Engineer: Which surface of the target does the binder cover?

Analyst: The target is a DUF5655 domain-containing protein, possibly just one domain of it. The binder, an antibody Fv, covers its C-terminal helix and neighbouring strands and loops, a mix of hydrophobic and charged side chains. Every structure and outcome here is a model's prediction, with nothing measured.

Engineer: The target sequence is: MEIDSVIKEANSIADKYSLELIKIDRTDNTISLRLIIDNEVFIKIYGNTEKDKLNLTLVFRRKRIYGCDSESGKNHCHPFDDPDRHIFIKGRKSIQEFVQESMKFLEETCLL

The starting design, numbered sequentially along each chain, is: VH: QVQLVQSGAEVKKPGASVKVSCKASGYTFTNTFVNWVRQATGQGLEWMGGMNPNLGITGYAQKFQGRVTMTTNTAISTAYMELSSLRSEDTAVYYCVRYYFGIANSDDRDPISPWGQGTLVTVSS VL: QSVLTQPPSASGTPGQRVTISCSGSSSIMRKNFLSWYQQLPGTAPKLLIYSALVRTSGVPDRFSGSKSGTSASLAIGGLQSEDEADYYCAAIDKKGARAKVFGGGTRLTVL

In silico complex, binder last:
């Protein structure tokens, strides 16, 4: 995983869904990004190349309502209806897949 | 398999209230999102409102503000919609729609949005 | 009046391709918060397409969605008699009290 690849994918997705992308922080080995959906809802993207880590979080009013974390081949998600639960998944959740799932969730519920 | 089973058809007089239930079966989640949508005979779909029990949020379409109440009993996986001050134009089939938030991987795990079978409410003198 | 506009009817013959349009204001159509539902006679609606483009699991690939500007389309290729149904687009209206809005629906007849 390369930081520039994460940024490139995030920009592409921001354009696809007409979202604002904000860079929060970048170091040699880490990247923190936000895809802004509205004033209460955003998607947090955190990458760490030393740990081979990608953390994806849908945030509503300061709460994680959906999240997926991958680190060194271990992959899990925290479902909305039980955010303390760990559900193990095959492979890394991609940024595109996570955003697509999050947008479907927001479409089908009354959060917005 | 997730199923939503709604309460049976009702006949009401103008000015009365109706409370429609929607029981989920086939899964163990206690807090699911629920929306209510109605359809008058031969007409289109109309969103009435919805609730997110995990966040304590309920939102109603402006048309129904003051007449509709949506609640849940999570112990029995049942959602309720109550519509008061009924009029003849409230005659419709009322659907519950719940959201099952499945965790997708690359293999075929789209979220599921099941609909109940519908409850006919007839408002007549 | 629906804030999402669909033609009231559409028709085609078996094997042909039919397209159903859905249009709305730029404020509603700006994001890919658009879905398509199929309602067979006497049944509850079924979600076919979400996020404008994505087929729900189990939906045949002859159903596809697209969106450009203030217009979206549902395309049905290889039309079959069981496709005869009412089709609704839906979107999110974040202004005011309405969170979800439906188009007026399109009745598809298979000739």
């Amino acid at each position: 995983m390369e930081i520039d690849s994460v940024i490139k994918e995030a920009n592409s997705i921001a354009d696809k869904y007409s979202l604002e992308l904000i860079k929060i922080d970048r170091t040699d080995n880490t990247i923190s990004l936000r895809l802004i959906i509205d004033n209460e809802v955003f998607i947090k993207i955190y990458g760490n190349t030393e740990k081979d880590k990608l953390n994806l979080t849908l945030v509503f009013r300061r709460k994680r309502i959906y999240g997926c974390d991958s680190e060194s081949g271990k992959n899990h998600c925290h479902p909305f209806d039980d955010p303390d639960r760990h559900i193990f998944i095959k492979g890394r959740k991609s940024i595109q897949e996570f955003v697509q799932e999050s947008m479907k969730f927001l479409e089908e519920t009354c959060l917005l | 398999q997730v199923q939503l089973v709604q309460s049976g058809a009702e006949v009401k007089k103008p000015g009365a209230s109706v409370k429609v239930s929607c029981k989920a079966s086939g899964y163990t989640f206690t807090n699911t999102f629920v929306n209510w949508v109605r359809q008058a005979t031969g007409q289109g779909l109309e969103w009435m409102g919805g609730m997110n029990p995990n966040l304590g949020i309920t939102g109603y379409a402006q048309k129904f503000q003051g007449r509709v109440t949506m609640t849940t009993n999570t112990a029995i996986s049942t959602a309720y919609m109550e519509l008061s001050s009924l009029r003849s134009e409230d005659t419709a089939v009322y659907y519950c729609v719940r959201y099952y938030f499945g965790i997708a991987n690359s293999d075929d795990r789209d979220p599921i949005s099941p609909w109940g079978q519908g409850t006919l409410v007839t408002v007549s003198s | 009046q629906s804030v999402l506009t669909q033609p009231p009817s559409a028709s085609g013959t078996p094997g042909q391709r039919v397209t159903i349009s859905c249009s709305g204001s730029s404020s509603i159509m700006r994001k890919n918060f658009l879905s398509w539902y199929q309602q067979l006679p006497g049944t509850a609606p079924k979600l076919l397409i979400y996020s404008a483009l994505v087929r729900t699991s189990g939906v045949p690939d002859r159903f596809s969605g697209s969106k450009s500007g203030t217009s979206a389309s549902l395309a049905i290729g290889g039309l079959q008699s069981e496709d005869e149904a009412d089709y609704y687009c839906a979107a999110i209206d974040k202004k005011g009290a309405r969170a979800k809005v439906f188009g007026g629906g399109t009745r598809l007849t298979v000739l």

The first round combines VH p.Phe101Val and p.Asp107Leu, both in CDR-H3. What happens?

Analyst: The result is a poorer predicted binder. VH Phe101 lies against target Tyr66, Pro79 and Phe80, whereas the smaller valine reaches Phe80 and Phe105. Leucine also forfeits VH Asp107's salt bridge to target Lys90. Either loss could matter, and the starting design remains the parent.

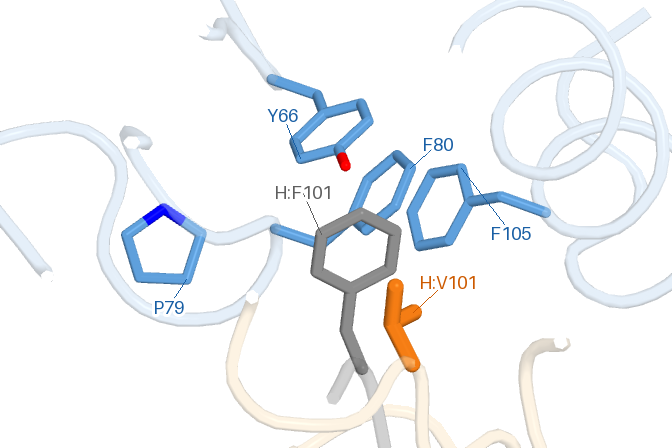
VH p.Phe101Val beside target Tyr66, Pro79, Phe80 and Phe105, with the old side chain gray, the new one orange and target residues blue. Dashes in these pictures mark polar contacts in a single prediction; a bond that most other predictions lack is treated as absent in the text.

Engineer: What about VH p.Asp107Gln with VL p.Ala99Phe, in CDR-L3?

Analyst: Predicted binding is about level, so the parent stays. The bridge to target Lys90 goes again, and the phenylalanine only grazes target Cys110. That bridge may be dispensable, though new contacts elsewhere could be compensating.

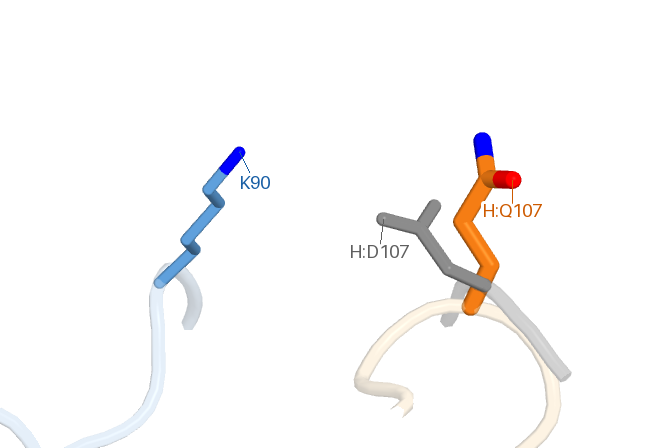
VH p.Asp107Gln with target Lys90.

Engineer: And VH p.Ala104Asn, in CDR-H3?

Analyst: It makes a comparable predicted binder and is not kept. Alanine only brushes target Lys93 and Glu101, and asparagine finds no lasting partner, so little seems at stake here.

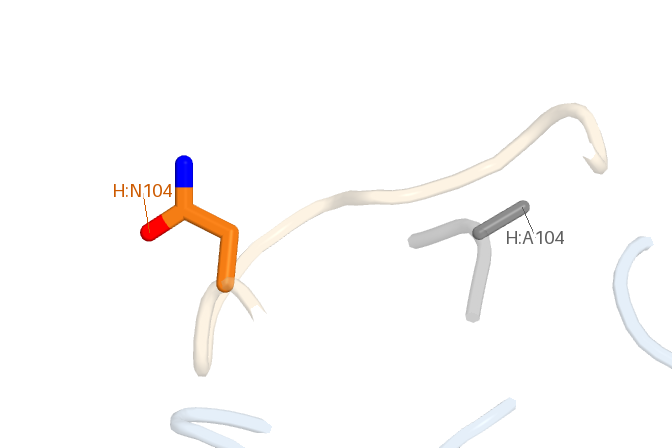
VH p.Ala104Asn, with the old binder laid onto the new pose and no target residue near enough to draw.

Engineer: How do VH p.Phe33Leu, in CDR-H1, and VH p.Tyr99Arg, in CDR-H3, fare together?

Analyst: They give a poorer predicted binder, and both are dropped. Leucine preserves the contacts with target Phe105 and Thr109. VH Tyr99 rests on target Phe105, Glu108 and Thr109; arginine retains only Glu108, forming a salt bridge but bringing its positive charge near target Lys104. Repulsion and lost packing may outweigh the bridge, though leucine could share the blame.

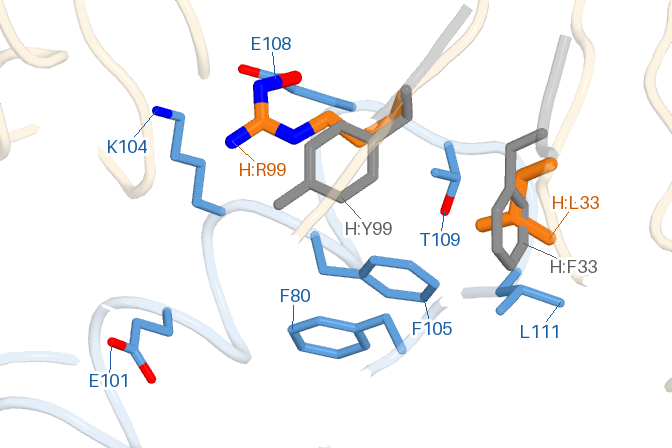
VH p.Tyr99Arg and p.Phe33Leu among target residues including Lys104, Phe105, Glu108 and Thr109.

Engineer: What does VH p.Tyr99Asn do alone?

Analyst: This too is a poorer predicted binder than the parent, which stands. Asparagine holds target Glu108 and Thr109 but loses Phe105, and nearby VH Phe101 loses target Pro79. This stretch of helix appears to prefer an aromatic ring to a small polar group.

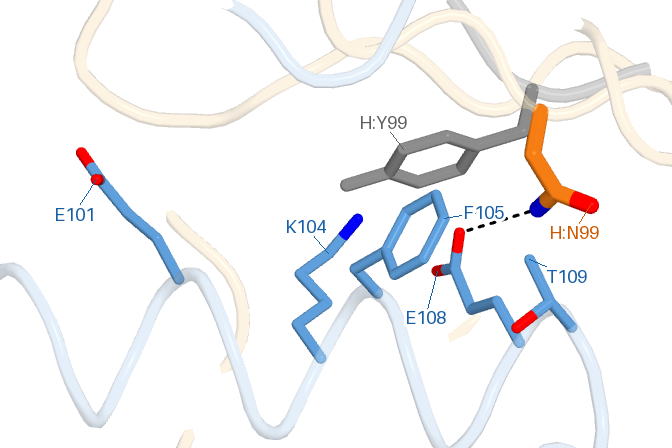
VH p.Tyr99Asn with target Glu101, Lys104, Phe105, Glu108 and Thr109.

Engineer: Over in CDR-L2, what comes of VL p.Leu53Phe?

Analyst: A better predicted binder, which becomes the parent. Leucine scarcely reaches target Lys16, while phenylalanine settles against both Lys16 and Tyr17. The broader ring probably covers lysine's hydrocarbon stem and the neighbouring aromatic side chain more fully.

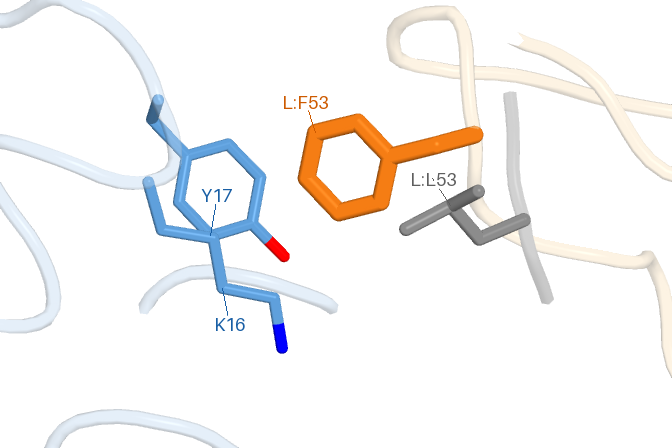
VL p.Leu53Phe beside target Lys16 and Tyr17.

Engineer: And VL p.Phe53Tyr at that same position?

Analyst: Tyrosine makes a poorer predicted binder, so phenylalanine stays. It still touches target Lys16 and adds a hydrogen bond to its backbone, but loses Tyr17. The new bond apparently does not repay the lost ring contact.

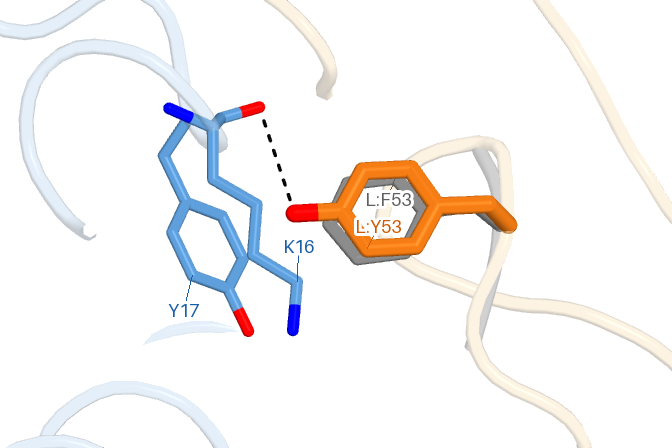
VL p.Phe53Tyr beside target Lys16 and Tyr17.

Engineer: Back in CDR-H3, how does VH p.Phe101His compare?

Analyst: It is about equal as a predicted binder and is left behind. In this parent, phenylalanine contacts target Pro79 and Phe80; histidine contacts Tyr66 and Phe80. Another flat ring seems able to serve, even a more polar one.

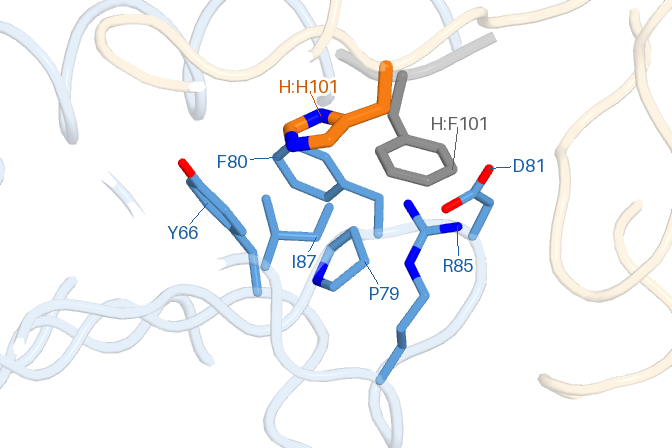
VH p.Phe101His among target residues including Tyr66, Pro79 and Phe80.

Engineer: What about VL p.Ser51Asp with p.Phe53Gln, both in CDR-L2?

Analyst: The pair is a far poorer predicted binder and is discarded. In the parent, VL Ser51 touches target Tyr17 and hydrogen-bonds to target Glu107 through both backbone and side chain. Aspartate would put acid beside acid, while glutamine removes the ring against target Lys16 and Tyr17. The variant cannot be placed reliably, so these explanations are inferences.

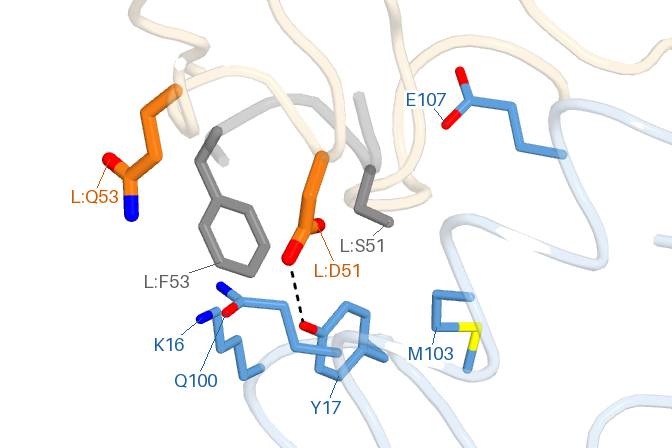
VL p.Ser51Asp and p.Phe53Gln with target Lys16, Tyr17, Gln100, Met103 and Glu107.

Engineer: And VL p.Ser51Arg with VH p.Asn54Tyr, in CDR-H2?

Analyst: Again a far poorer predicted binder, leaving the parent in place. No dependable binding arrangement emerges. Arginine could complement target Glu107 but may be too bulky for serine's spot. VH Asn54 only skims target Asp81, yet tyrosine there could also interfere. Both rounds implicate VL Ser51 without isolating it.

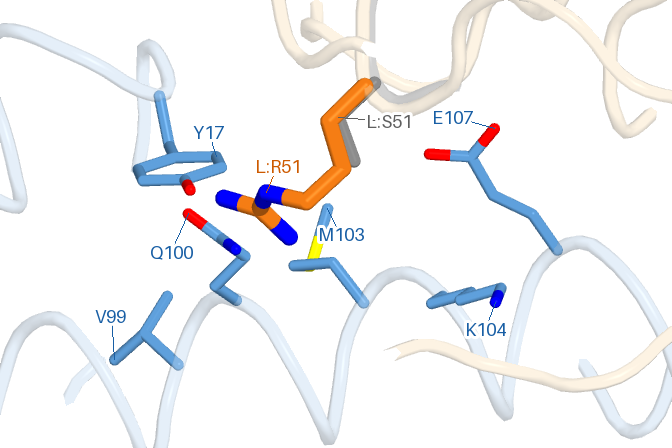
VL p.Ser51Arg, with the variant laid onto the earlier design's pose, near target residues including Tyr17, Met103 and Glu107.

Engineer: What does VH p.Asp107Phe do?

Analyst: It leaves predicted binding much the same and is not adopted. In this parent the aspartate already lacks a stable target partner, and the ring finds none either. Hydrophobic bulk seems to offer little without a surface to meet.

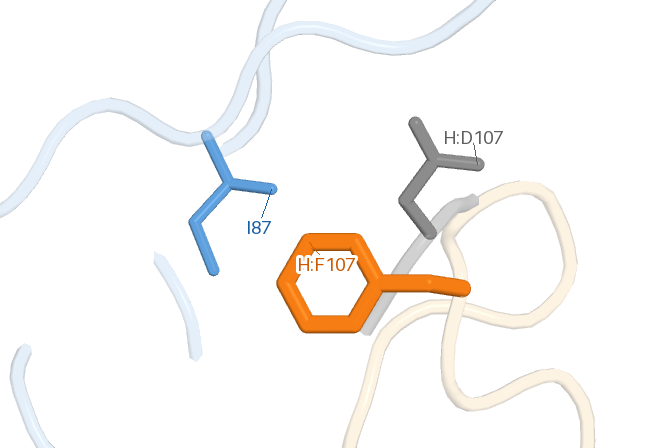
VH p.Asp107Phe with target Ile87.

Engineer: How about VH p.Asp107Gly with VH p.Thr32Asn, in CDR-H1?

Analyst: Together they make a better predicted binder, and both carry forward. Neither position holds the target before or after, so their own contacts do not explain it. VH Thr30 gains a hydrogen bond to target Asp81, perhaps through a shift in loop shape, but neither change can be credited alone.

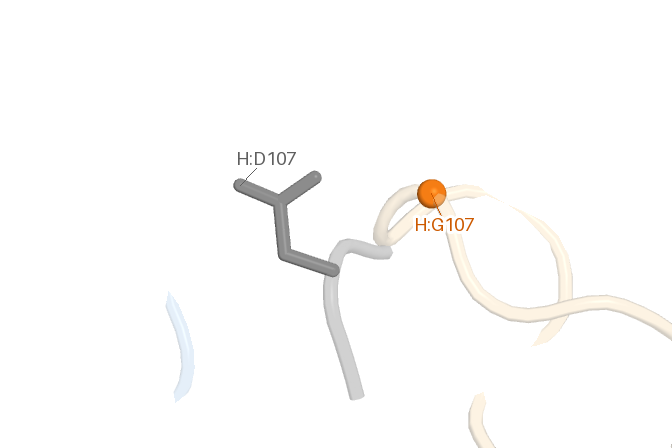
VH p.Asp107Gly, with no target residue close enough to draw.

Engineer: What follows from VH p.Tyr99Phe with VL p.Arg98Pro, in CDR-L3?

Analyst: This design is a better predicted binder and takes over as parent. Here tyrosine contacts only target Glu108 and Thr109; phenylalanine adds Phe80, Lys104 and Phe105. Proline just grazes target Cys110, giving up arginine's salt bridges to target Asp38 and Glu40 and its packing on Leu111 and Leu112. Shedding the hydroxyl may seat the ring better, although proline's stiffening of its loop could also contribute.

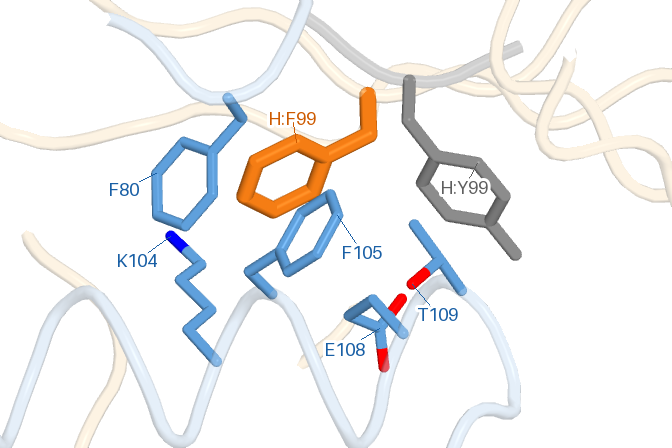
VH p.Tyr99Phe among target Phe80, Lys104, Phe105, Glu108 and Thr109.

Engineer: And VH p.Pro53Ser, in CDR-H2?

Analyst: As a predicted binder it roughly ties the parent, which is retained. Neither residue engages the target, and contacts gained and lost elsewhere seem to balance.

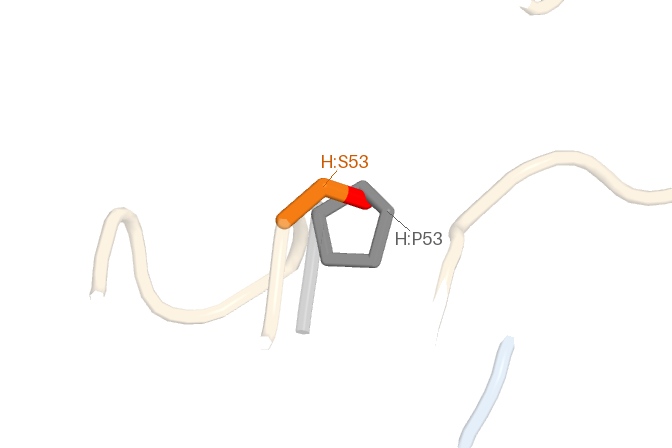
VH p.Pro53Ser, with no target residue within drawing range.

Engineer: Which design comes out best overall?

Analyst: The one carrying VH p.Thr32Asn, p.Tyr99Phe and p.Asp107Gly with VL p.Leu53Phe and p.Arg98Pro. It is a far better predicted binder than the start, with a confidently modelled interface.

Its sequence is: VH: QVQLVQSGAEVKKPGASVKVSCKASGYTFTNNFVNWVRQATGQGLEWMGGMNPNLGITGYAQKFQGRVTMTTNTAISTAYMELSSLRSEDTAVYYCVRFYFGIANSGDRDPISPWGQGTLVTVSS VL: QSVLTQPPSASGTPGQRVTISCSGSSSIMRKNFLSWYQQLPGTAPKLLIYSAFVRTSGVPDRFSGSKSGTSASLAIGGLQSEDEADYYCAAIDKKGAPAKVFGGGTRLTVL

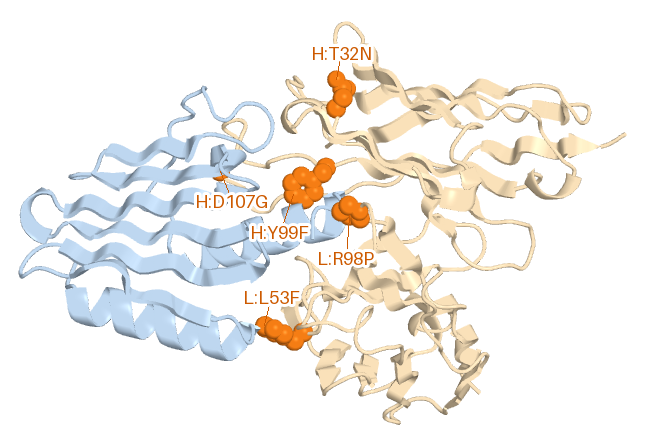
The whole final complex, with the target pale blue, the binder pale orange and side chains that differ from the start as orange spheres.

Engineer: So what does this target want from a binder?

Analyst: The predictions favor aromatic rings at VH 33, 99 and 101, covering the target patch around Phe80, Phe105 and Thr109, and phenylalanine at VL 53 against target Lys16 and Tyr17. Polar partners complete the modelled interface: VL Ser51 meets target Glu107, VH Asn35 and Ser113 meet target Glu108, and basic VL residues meet target Asp38. VH 107 appears not to need a charge.

They disfavor a small polar residue at VH 99 and tyrosine at VL 53. Less certainly, because these came in paired changes, they argue against arginine at VH 99, valine at VH 101 and either charge at VL 51. An added hydrogen bond or salt bridge looks a poor trade when it costs aromatic packing.